Substitutions in a minibinder against a DUF2513 domain-containing protein

The target was a DUF2513 domain-containing protein from Gammaproteobacteria.

Target sequence: MSDIHIEDFYKDVAKILAQLYGCFPRKSILYVEDIAGPDAPDEFGLHSERHQACFGTMVWLAESGYLQYGETIRQEALDQACLTHKGFTLLSTRATFVADGSIDQSAGEHAGETRAALAAEPGRGITYNINQLRQALKSRSSSLIRQTVHQLLLESRHHR

Starting binder sequence: SPAEERRRRLRRFFRARDGEIYDFFTELIRFYKARGELELAMAAAEILRAEDRELDALIDAAQ

Predicted complex (target, then binder):
Amino acid sequence: MSDIHIEDFYKDVAKILAQLYGCFPRKSILYVEDIAGPDAPDEFGLHSERHQACFGTMVWLAESGYLQYGETIRQEALDQACLTHKGFTLLSTRATFVADGSIDQSAGEHAGETRAALAAEPGRGITYNINQLRQALKSRSSSLIRQTVHQLLLESRHHR
Amino acid sequence: SPAEERRRRLRRFFRARDGEIYDFFTELIRFYKARGELELAMAAAEILRAEDRELDALIDAAQ
């Protein structure tokens, strides 16, 4: 059985990055409930584990350099949120995996070069990382979302 | 409406400024819950609820 909180992490990252890309470069309020859905706090008013995990992912993305924000609004939102240079350029980079949403783990370097060359030619389908991310979200496939986000985080490590 | 927009801005302004206090009491609640000190956990939770009620009353009075 996979760790459910890690599967939620990948889904939350995908949704957060896609939302911030859609309003880039405008700063916006990033609400936890827009990503994780309505909260169900306990009898003490503590946020659910799901809500806390999503908020933690937002803060982690900021600490890791993918987004910036001005201030937190308790554990409910990040105010003045926007993708960083690192986050925006990662999503605006051409995808390194197959156009049908598959990730070629055995030929990644050569497959990435081939797809980059094809994407540069007129009349070819150009696929960017943001397009792959949005396709993974539309598929509602947890495994595709996980694969897509994981690959993005690996790529950004090499572009520091 | 302009009044509802002002209310939302005021609430957001205060909640952005009380974040450290909110985080402290939230962790205090978790600490007492984990130890089984449920009366102390609820007392800490009531402090936050009382502040929220006071904020809402202040905002409502400004309407």
């Amino acid at each position: 059985m996979s760790d459910i909180h890690i599967e939620d992490f990948y889904k939350d990252v995908a949704k957060i990055l896609a939302q911030l890309y859609g309003c880039f470069p405008r700063k916006s309020i990033l609400y936890v409930e827009d990503i994780a859905g309505p909260d169900a706090p306990d009898e003490f008013g503590l946020h659910s584990e799901r809500h806390q995990a999503c908020f933690g992912t937002m803060v982690w993305l900021a600490e890791s350099g993918y987004l910036q924000y001005g201030e937190t609004i308790r554990q409910e939102a990040l105010d003045q949120a926007c993708l960083t240079h690192k986050g925006f350029t990662l999503l605006s980079t051409r995808a390194t995996f197959v156009a049908d949403g598959s990730i070629d783990q055995s030929a990644g370097e050569h497959a990435g070069e081939t797809r980059a060359a094809l994407a540069a030619e007129p009349g070819r389908g150009i696929t960017y990382n943001i397009n792959q991310l949005r396709q993974a979200l539309k598929s509602r496939s947890s495994s595709l979302i996980r694969q897509t986000v994981h690959q993005l985080l690996l790529e950004s490590r090499h572009h520091r | 409406s302009p009044a509802e927009e002002r209310r939302r801005r005021l609430r957001r302004f205060f909640r952005a400024r009380d974040g450290e206090i909110y985080d402290f009491f939230t962790e205090l609640i978790r600490f007492y819950k984990a130890r089984g000190e449920l009366e102390l956990a609820m007392a800490a939770a009531e402090i936050l609820r009382a502040e929220d009620r006071e904020l809402d009353a202040l905002i409502d009075a400004a309407q």

All structures and binding outcomes described here were predicted by computation, and none was measured.

1. The first round combined T26F and M42V in the binder, and the variant was predicted to bind more weakly than the starting design, which remained the current lead. T26, in helix 1, had only grazed target L46 and Q75, while M42, in helix 2, had rested against target E43 and F44. The variant could not be placed reliably on the target. Crowding by the phenyl ring and the shorter reach of valine were both plausible causes, but neither was isolated.

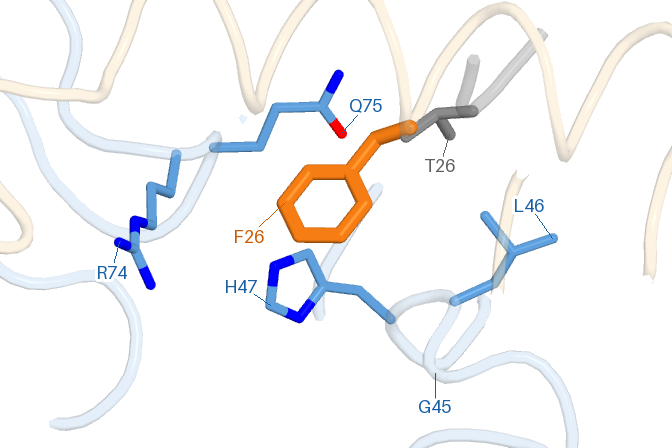
T26F is shown with target G45, L46, H47, R74 and Q75, with the old side chain in gray, the new one in orange and target residues in blue. Throughout, dashed lines are the polar contacts of just the one model drawn; a bond that most other predictions lack is treated as absent in the text.

2. With Y22E in helix 1, predicted binding became far weaker. The tyrosine had hydrogen-bonded to target H47 and lain against target R74 and Q75, whereas the glutamate variant had no dependable binding mode. These target loops appeared to need an aromatic ring with a polar tip more than another negative charge near R74.

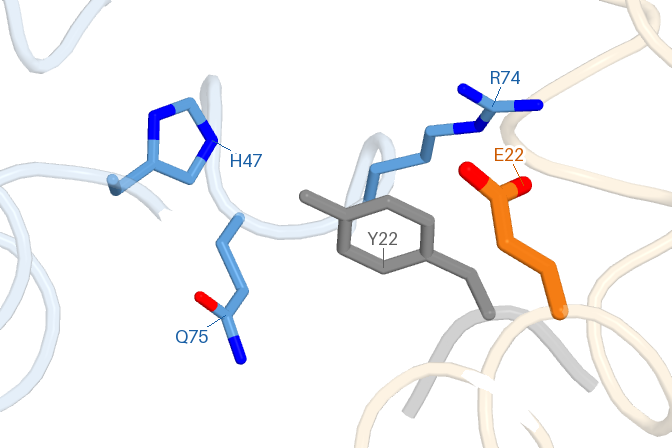
Y22E is shown with target H47, R74 and Q75, with the variant laid onto the earlier design's pose.

3. The helix 1 substitution R9S was predicted to be harmless but no improvement, and it was not kept. Neither side chain made a lasting contact with the target, which suggested that the interface did not use this positive charge.

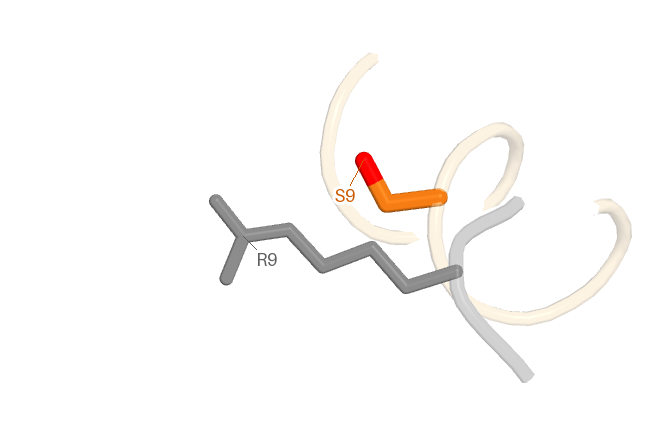
R9S is shown, with no target residue near enough to be drawn.

4. A16K, in helix 1, was predicted to bind more tightly and became the current lead. Alanine had scarcely reached target E71 and T72. Lysine extended along the target strand residues E71, I73 and D79 and formed salt bridges with E71 and D79. Its long hydrocarbon stem and charged tip probably suited a patch that mixed a nonpolar residue with acids. Elsewhere, binder R15 gained packing against target E76, as did binder R30 against target L46.

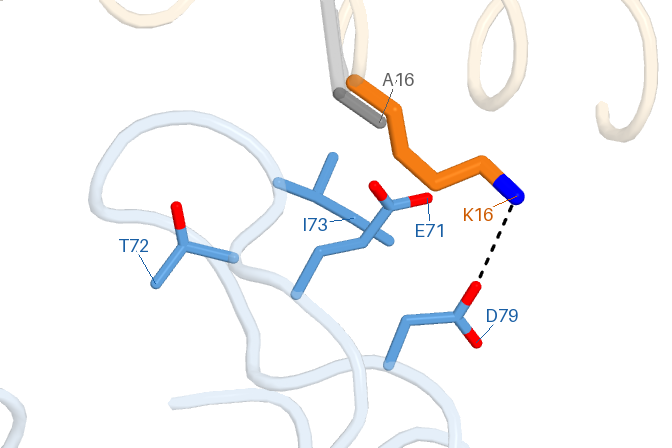
A16K is shown with target E71, T72, I73 and D79.

5. Made together in helix 2, E39D and E51M were predicted to be helpful, and both were carried forward. Neither position had a persistent target contact before or after, so the contacts did not explain the gain, and neither substitution could be credited alone.

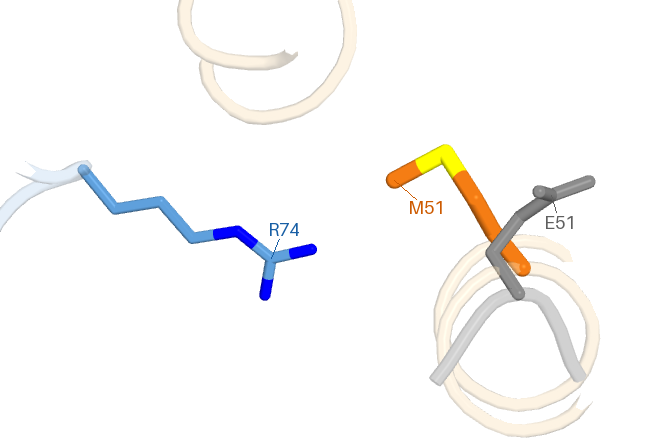
E51M is shown with target R74.

6. The next round introduced M51W, which was predicted to tighten binding and gave the new current lead. Unlike methionine, tryptophan brushed target R74. Binder T26 also settled against target L46, while binder R12 lost its packing with target I73 and binder R30 its hydrogen bond to target Q52. An indole ring can interact favorably with arginine, but so light a contact offered only a tentative explanation.

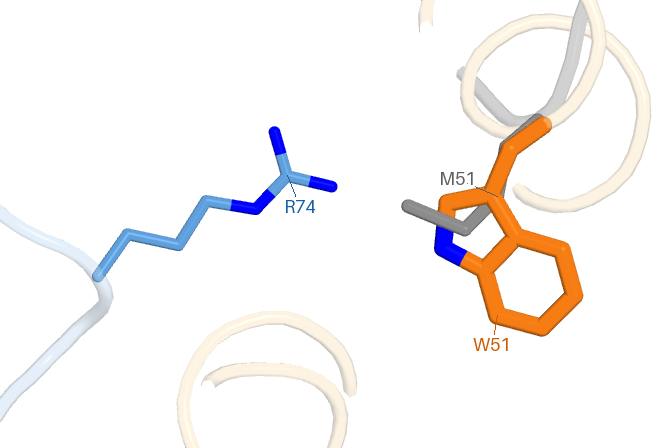
M51W is shown with target R74.

7. L38F, in helix 2, left predicted binding about the same and was not adopted. Phenylalanine packed against target F44, which leucine had only skimmed. Because binder I29, K33, A41, M42 and A45 already surrounded that ring, further packing may have had little to add.

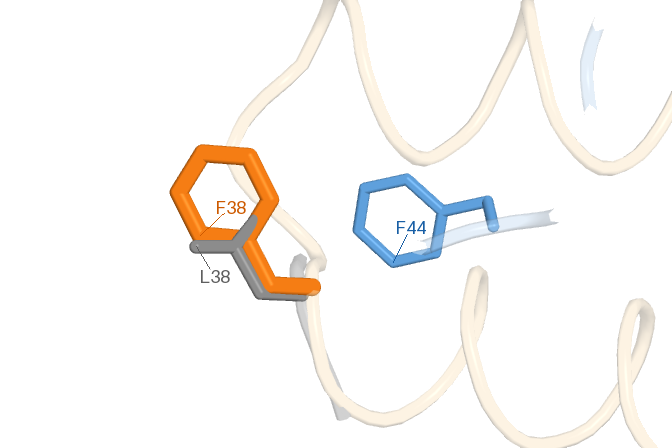
L38F is shown with target F44.

8. The helix 2 substitution I47R was predicted to be very harmful. Neither residue engaged the target steadily, yet binder R15 lost its backbone hydrogen bond with target R74 and its packing against target E76. The effect was presumably indirect: replacing a hydrophobic side chain with a charged one may have disturbed how the binder's helices fitted together.

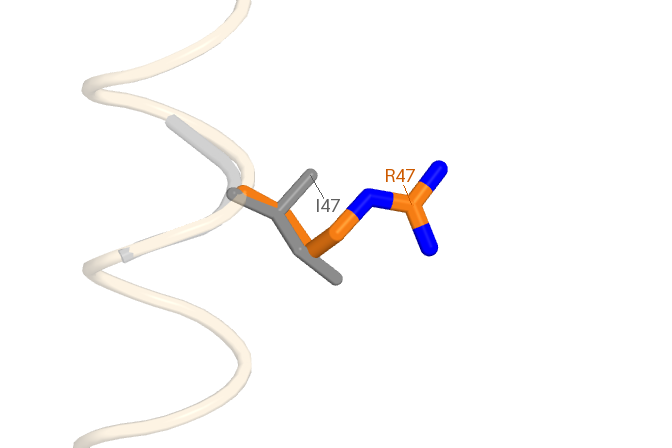
I47R is shown, with no target residue within drawing range.

9. D23N, in helix 1, was predicted to be neutral, and the current lead stood. Aspartate and asparagine each made only glancing contact with target Q75, so the negative charge appeared to be dispensable.

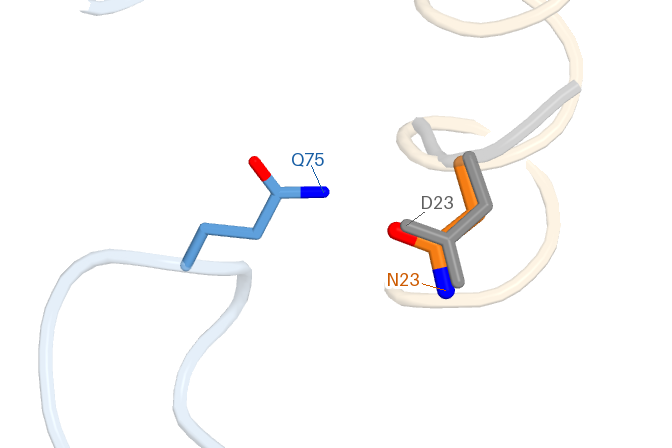
D23N is shown with target Q75.

10. Pairing W51L with L55I in helix 2 made little predicted difference, and neither was retained. Leucine at position 51 grazed target R74 as tryptophan had, while position 55 lost its faint contact with that residue. Hydrogen bonds appeared from binder D23 to target Q75 and from binder R30 to target Q52. At least alongside L55I, position 51 did not seem to require an aromatic ring.

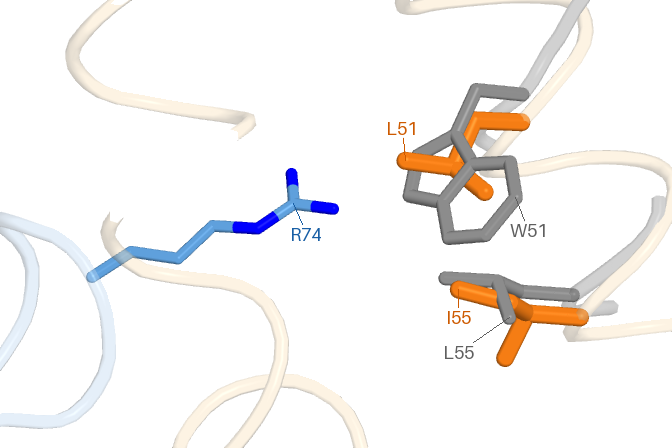
W51L and L55I are shown with target R74.

11. The variant carrying L40M in helix 2 was predicted to bind about as tightly as the current lead and was set aside. Neither side chain held a contact with the target, and exchanging similarly sized hydrophobic residues probably left the fold undisturbed.

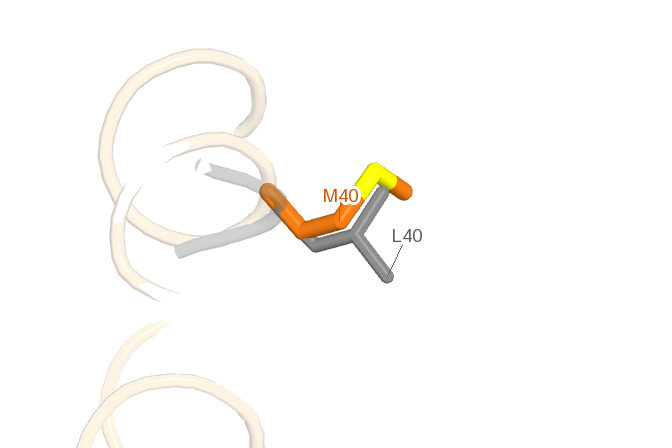
L40M is shown, with no target residue close enough to appear.

12. The reversion K16A was predicted to be harmful, so lysine stayed. Alanine still touched target E71, but the salt bridges to target E71 and D79 disappeared, as did this position's packing with I73 and D79. Binder R12 regained contact with target I73, evidently without making up the loss. The result agreed with round 4 in favoring a long, basic side chain here.

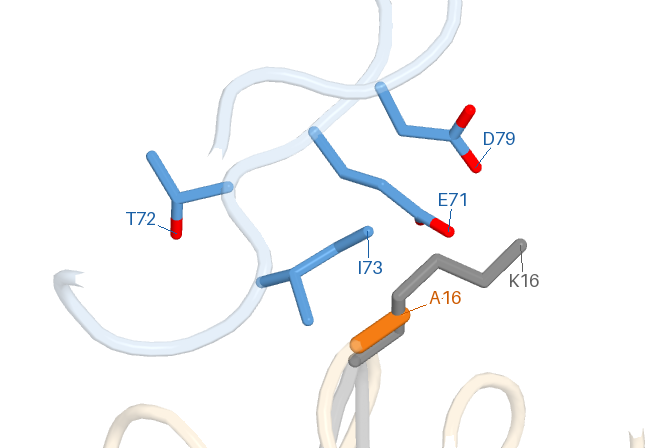
K16A is shown with target E71, T72, I73 and D79.

13. When Y22W in helix 1 was combined with A45I in helix 2, the design was predicted to bind far more weakly. Tryptophan stayed against target R74 but lacked tyrosine's hydrogen bond to target H47 and its packing with Q75. Isoleucine, like alanine, contacted target F44. Binder R15 lost its backbone hydrogen bond to target R74 and its packing with E76, and binder T26 no longer packed against target L46, although binder R12, D23 and L38 gained contacts. Loss of the tyrosine was a likely cause in view of round 2, but added bulk at position 45 could also have shifted the binder.

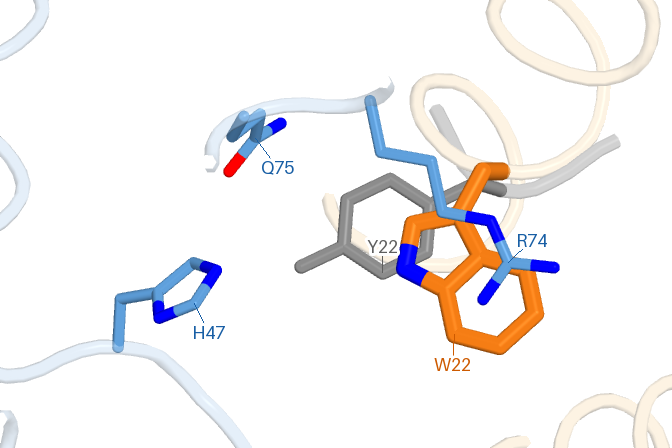
Y22W is shown with target H47, R74 and Q75.

14. G19T in helix 1 and A62L in helix 2 were together predicted to be harmless, without displacing the current lead. Where glycine had made no stable contact, threonine lay against target R74 and hydrogen-bonded to its backbone, while position 62 remained uninvolved. Binder D23 and T26 gained hydrogen bonds to target Q75, and binder R30 packed against target L46. Binder R15, however, lost its backbone hydrogen bond with target R74, which may have offset these additions.

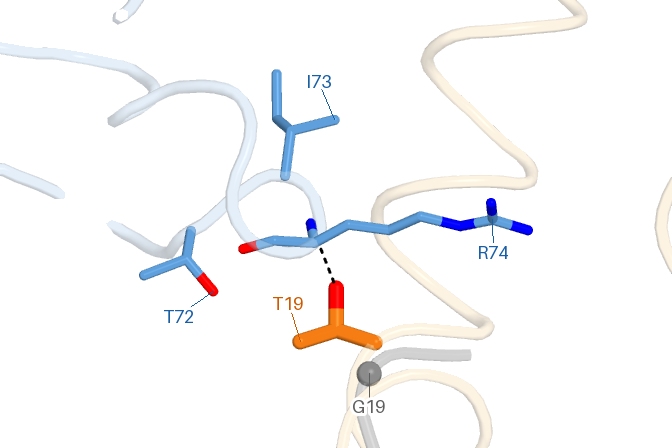
G19T is shown with target T72, I73 and R74.

15. This round joined K16N in helix 1 to D52Q in helix 2, and predicted binding fell sharply. The shorter, uncharged asparagine kept none of lysine's contacts with target E71, I73 and D79. Glutamine rested against target R74 without the salt bridge that aspartate had made. Target R74 acquired a salt bridge with binder D56 and a backbone contact with binder Y22, but lost its backbone hydrogen bond with binder R15, and binder R12 lost its packing with target I29. Removing charge pairing at both sites probably loosened the interface, although this round could not apportion the damage.

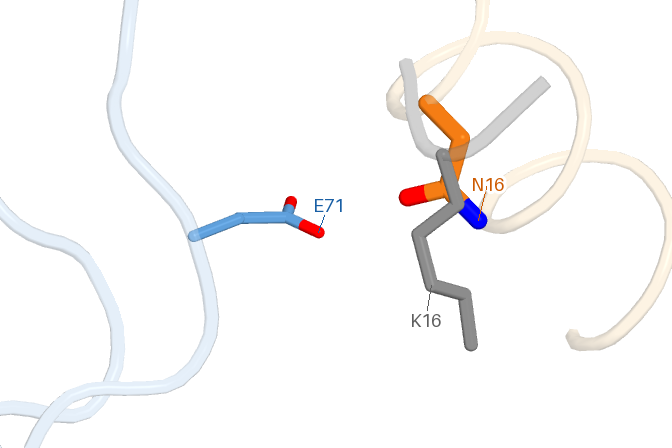
K16N is shown with target E71, with the old binder laid onto the new pose.

16. R15G, in helix 1, was predicted to be severely harmful. Despite lying near the like charge of target R74, the arginine had packed against R74 and E76, formed a salt bridge with E76 and shared a backbone-to-backbone hydrogen bond with R74. Glycine made only slight contact with target E71. Binder K16 also lost its hold on E71, and binder R12 its packing with target I29. The arginine therefore seemed to anchor this stretch, and glycine's flexibility may also have destabilized the helix.

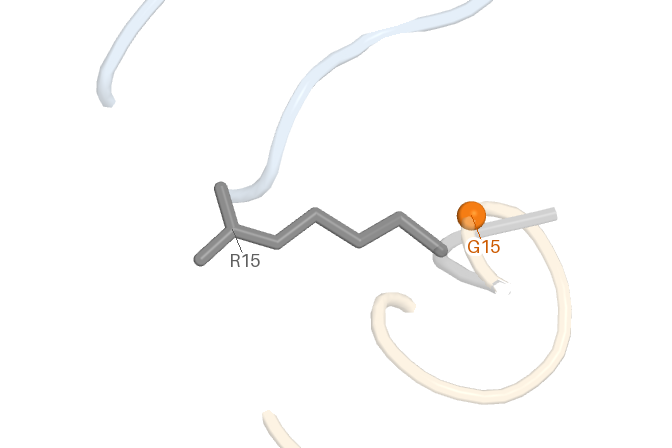
R15G is shown with the old binder laid onto the new pose and no target residue near enough to be drawn.

17. Predicted binding was essentially unchanged by M42R in helix 2, which was not carried forward. Arginine kept methionine's packing against target F44 but not against target E43, and it formed no salt bridge with that acid. Its hydrocarbon stem may have been an adequate replacement for methionine beside the ring.

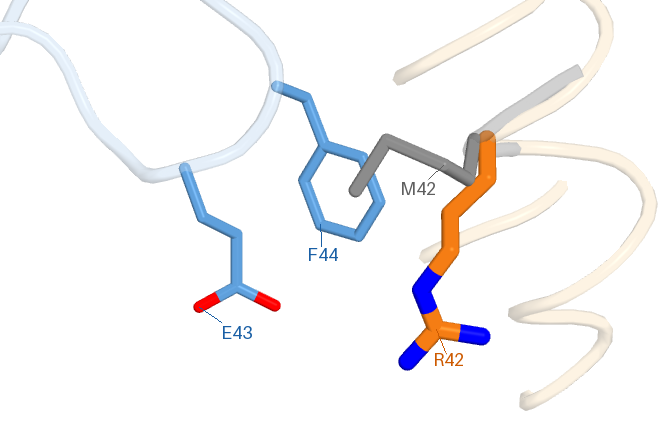
M42R is shown with target E43 and F44.

18. With D52Q alone, the design was predicted to bind more weakly, and aspartate was retained. The salt bridge to target R74 became a hydrogen bond, and binder R30 regained its hydrogen bond to target Q52. A neutral amide thus appeared to be a poorer partner for R74 than a carboxylate. The loss was smaller than in round 15, which implied that K16N had contributed there.

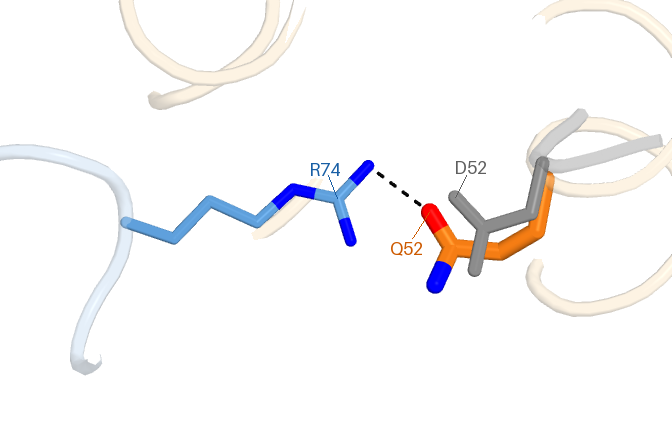
D52Q is shown with target R74.

The best design overall was the one obtained in round 6, which differed from the start by A16K, E39D and E51W. It was predicted to bind far more tightly than the starting design, and its interface was modelled with confidence.

Final binder sequence: SPAEERRRRLRRFFRKRDGEIYDFFTELIRFYKARGELDLAMAAAEILRAWDRELDALIDAAQ

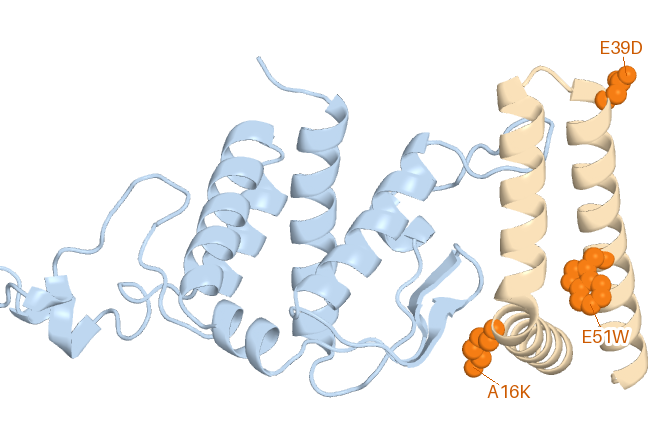
The whole final complex is shown with the target in pale blue, the binder in pale orange and the side chains changed by A16K, E39D and E51W as orange spheres.

Taken together, the predictions favored a binder that matched the target's charges. On helix 1, this meant lysine at position 16 for target E71 and D79, and arginine at position 15 for target E76 and the neighboring R74. Target R74 was paired with the acidic binder residues D18 and D52, although only D52 was tested. Position 22 favored tyrosine, which could pack against target R74 and Q75 while hydrogen-bonding to target H47. At binder position 51, tryptophan was preferred to methionine, and leucine served about as well in combination with L55I.

Around target F44 and L46, the modelled interface relied on largely nonpolar packing from binder T26, I29, A41, M42 and A45, with arginine also tolerated at position 42. Binder K33 and R49 bordered this patch, pairing with target D42 and the backbone of target E43, respectively. The predictions argued against removing the charged side chains at binder positions 15, 16 and 52, replacing Y22 with glutamate or placing arginine at position 47. They also disfavored T26F with M42V and Y22W with A45I. Extra contacts in the variants at positions 19 and 38 brought no predicted gain, so preserving the charge pairs and the tyrosine appeared to matter more than enlarging the interface.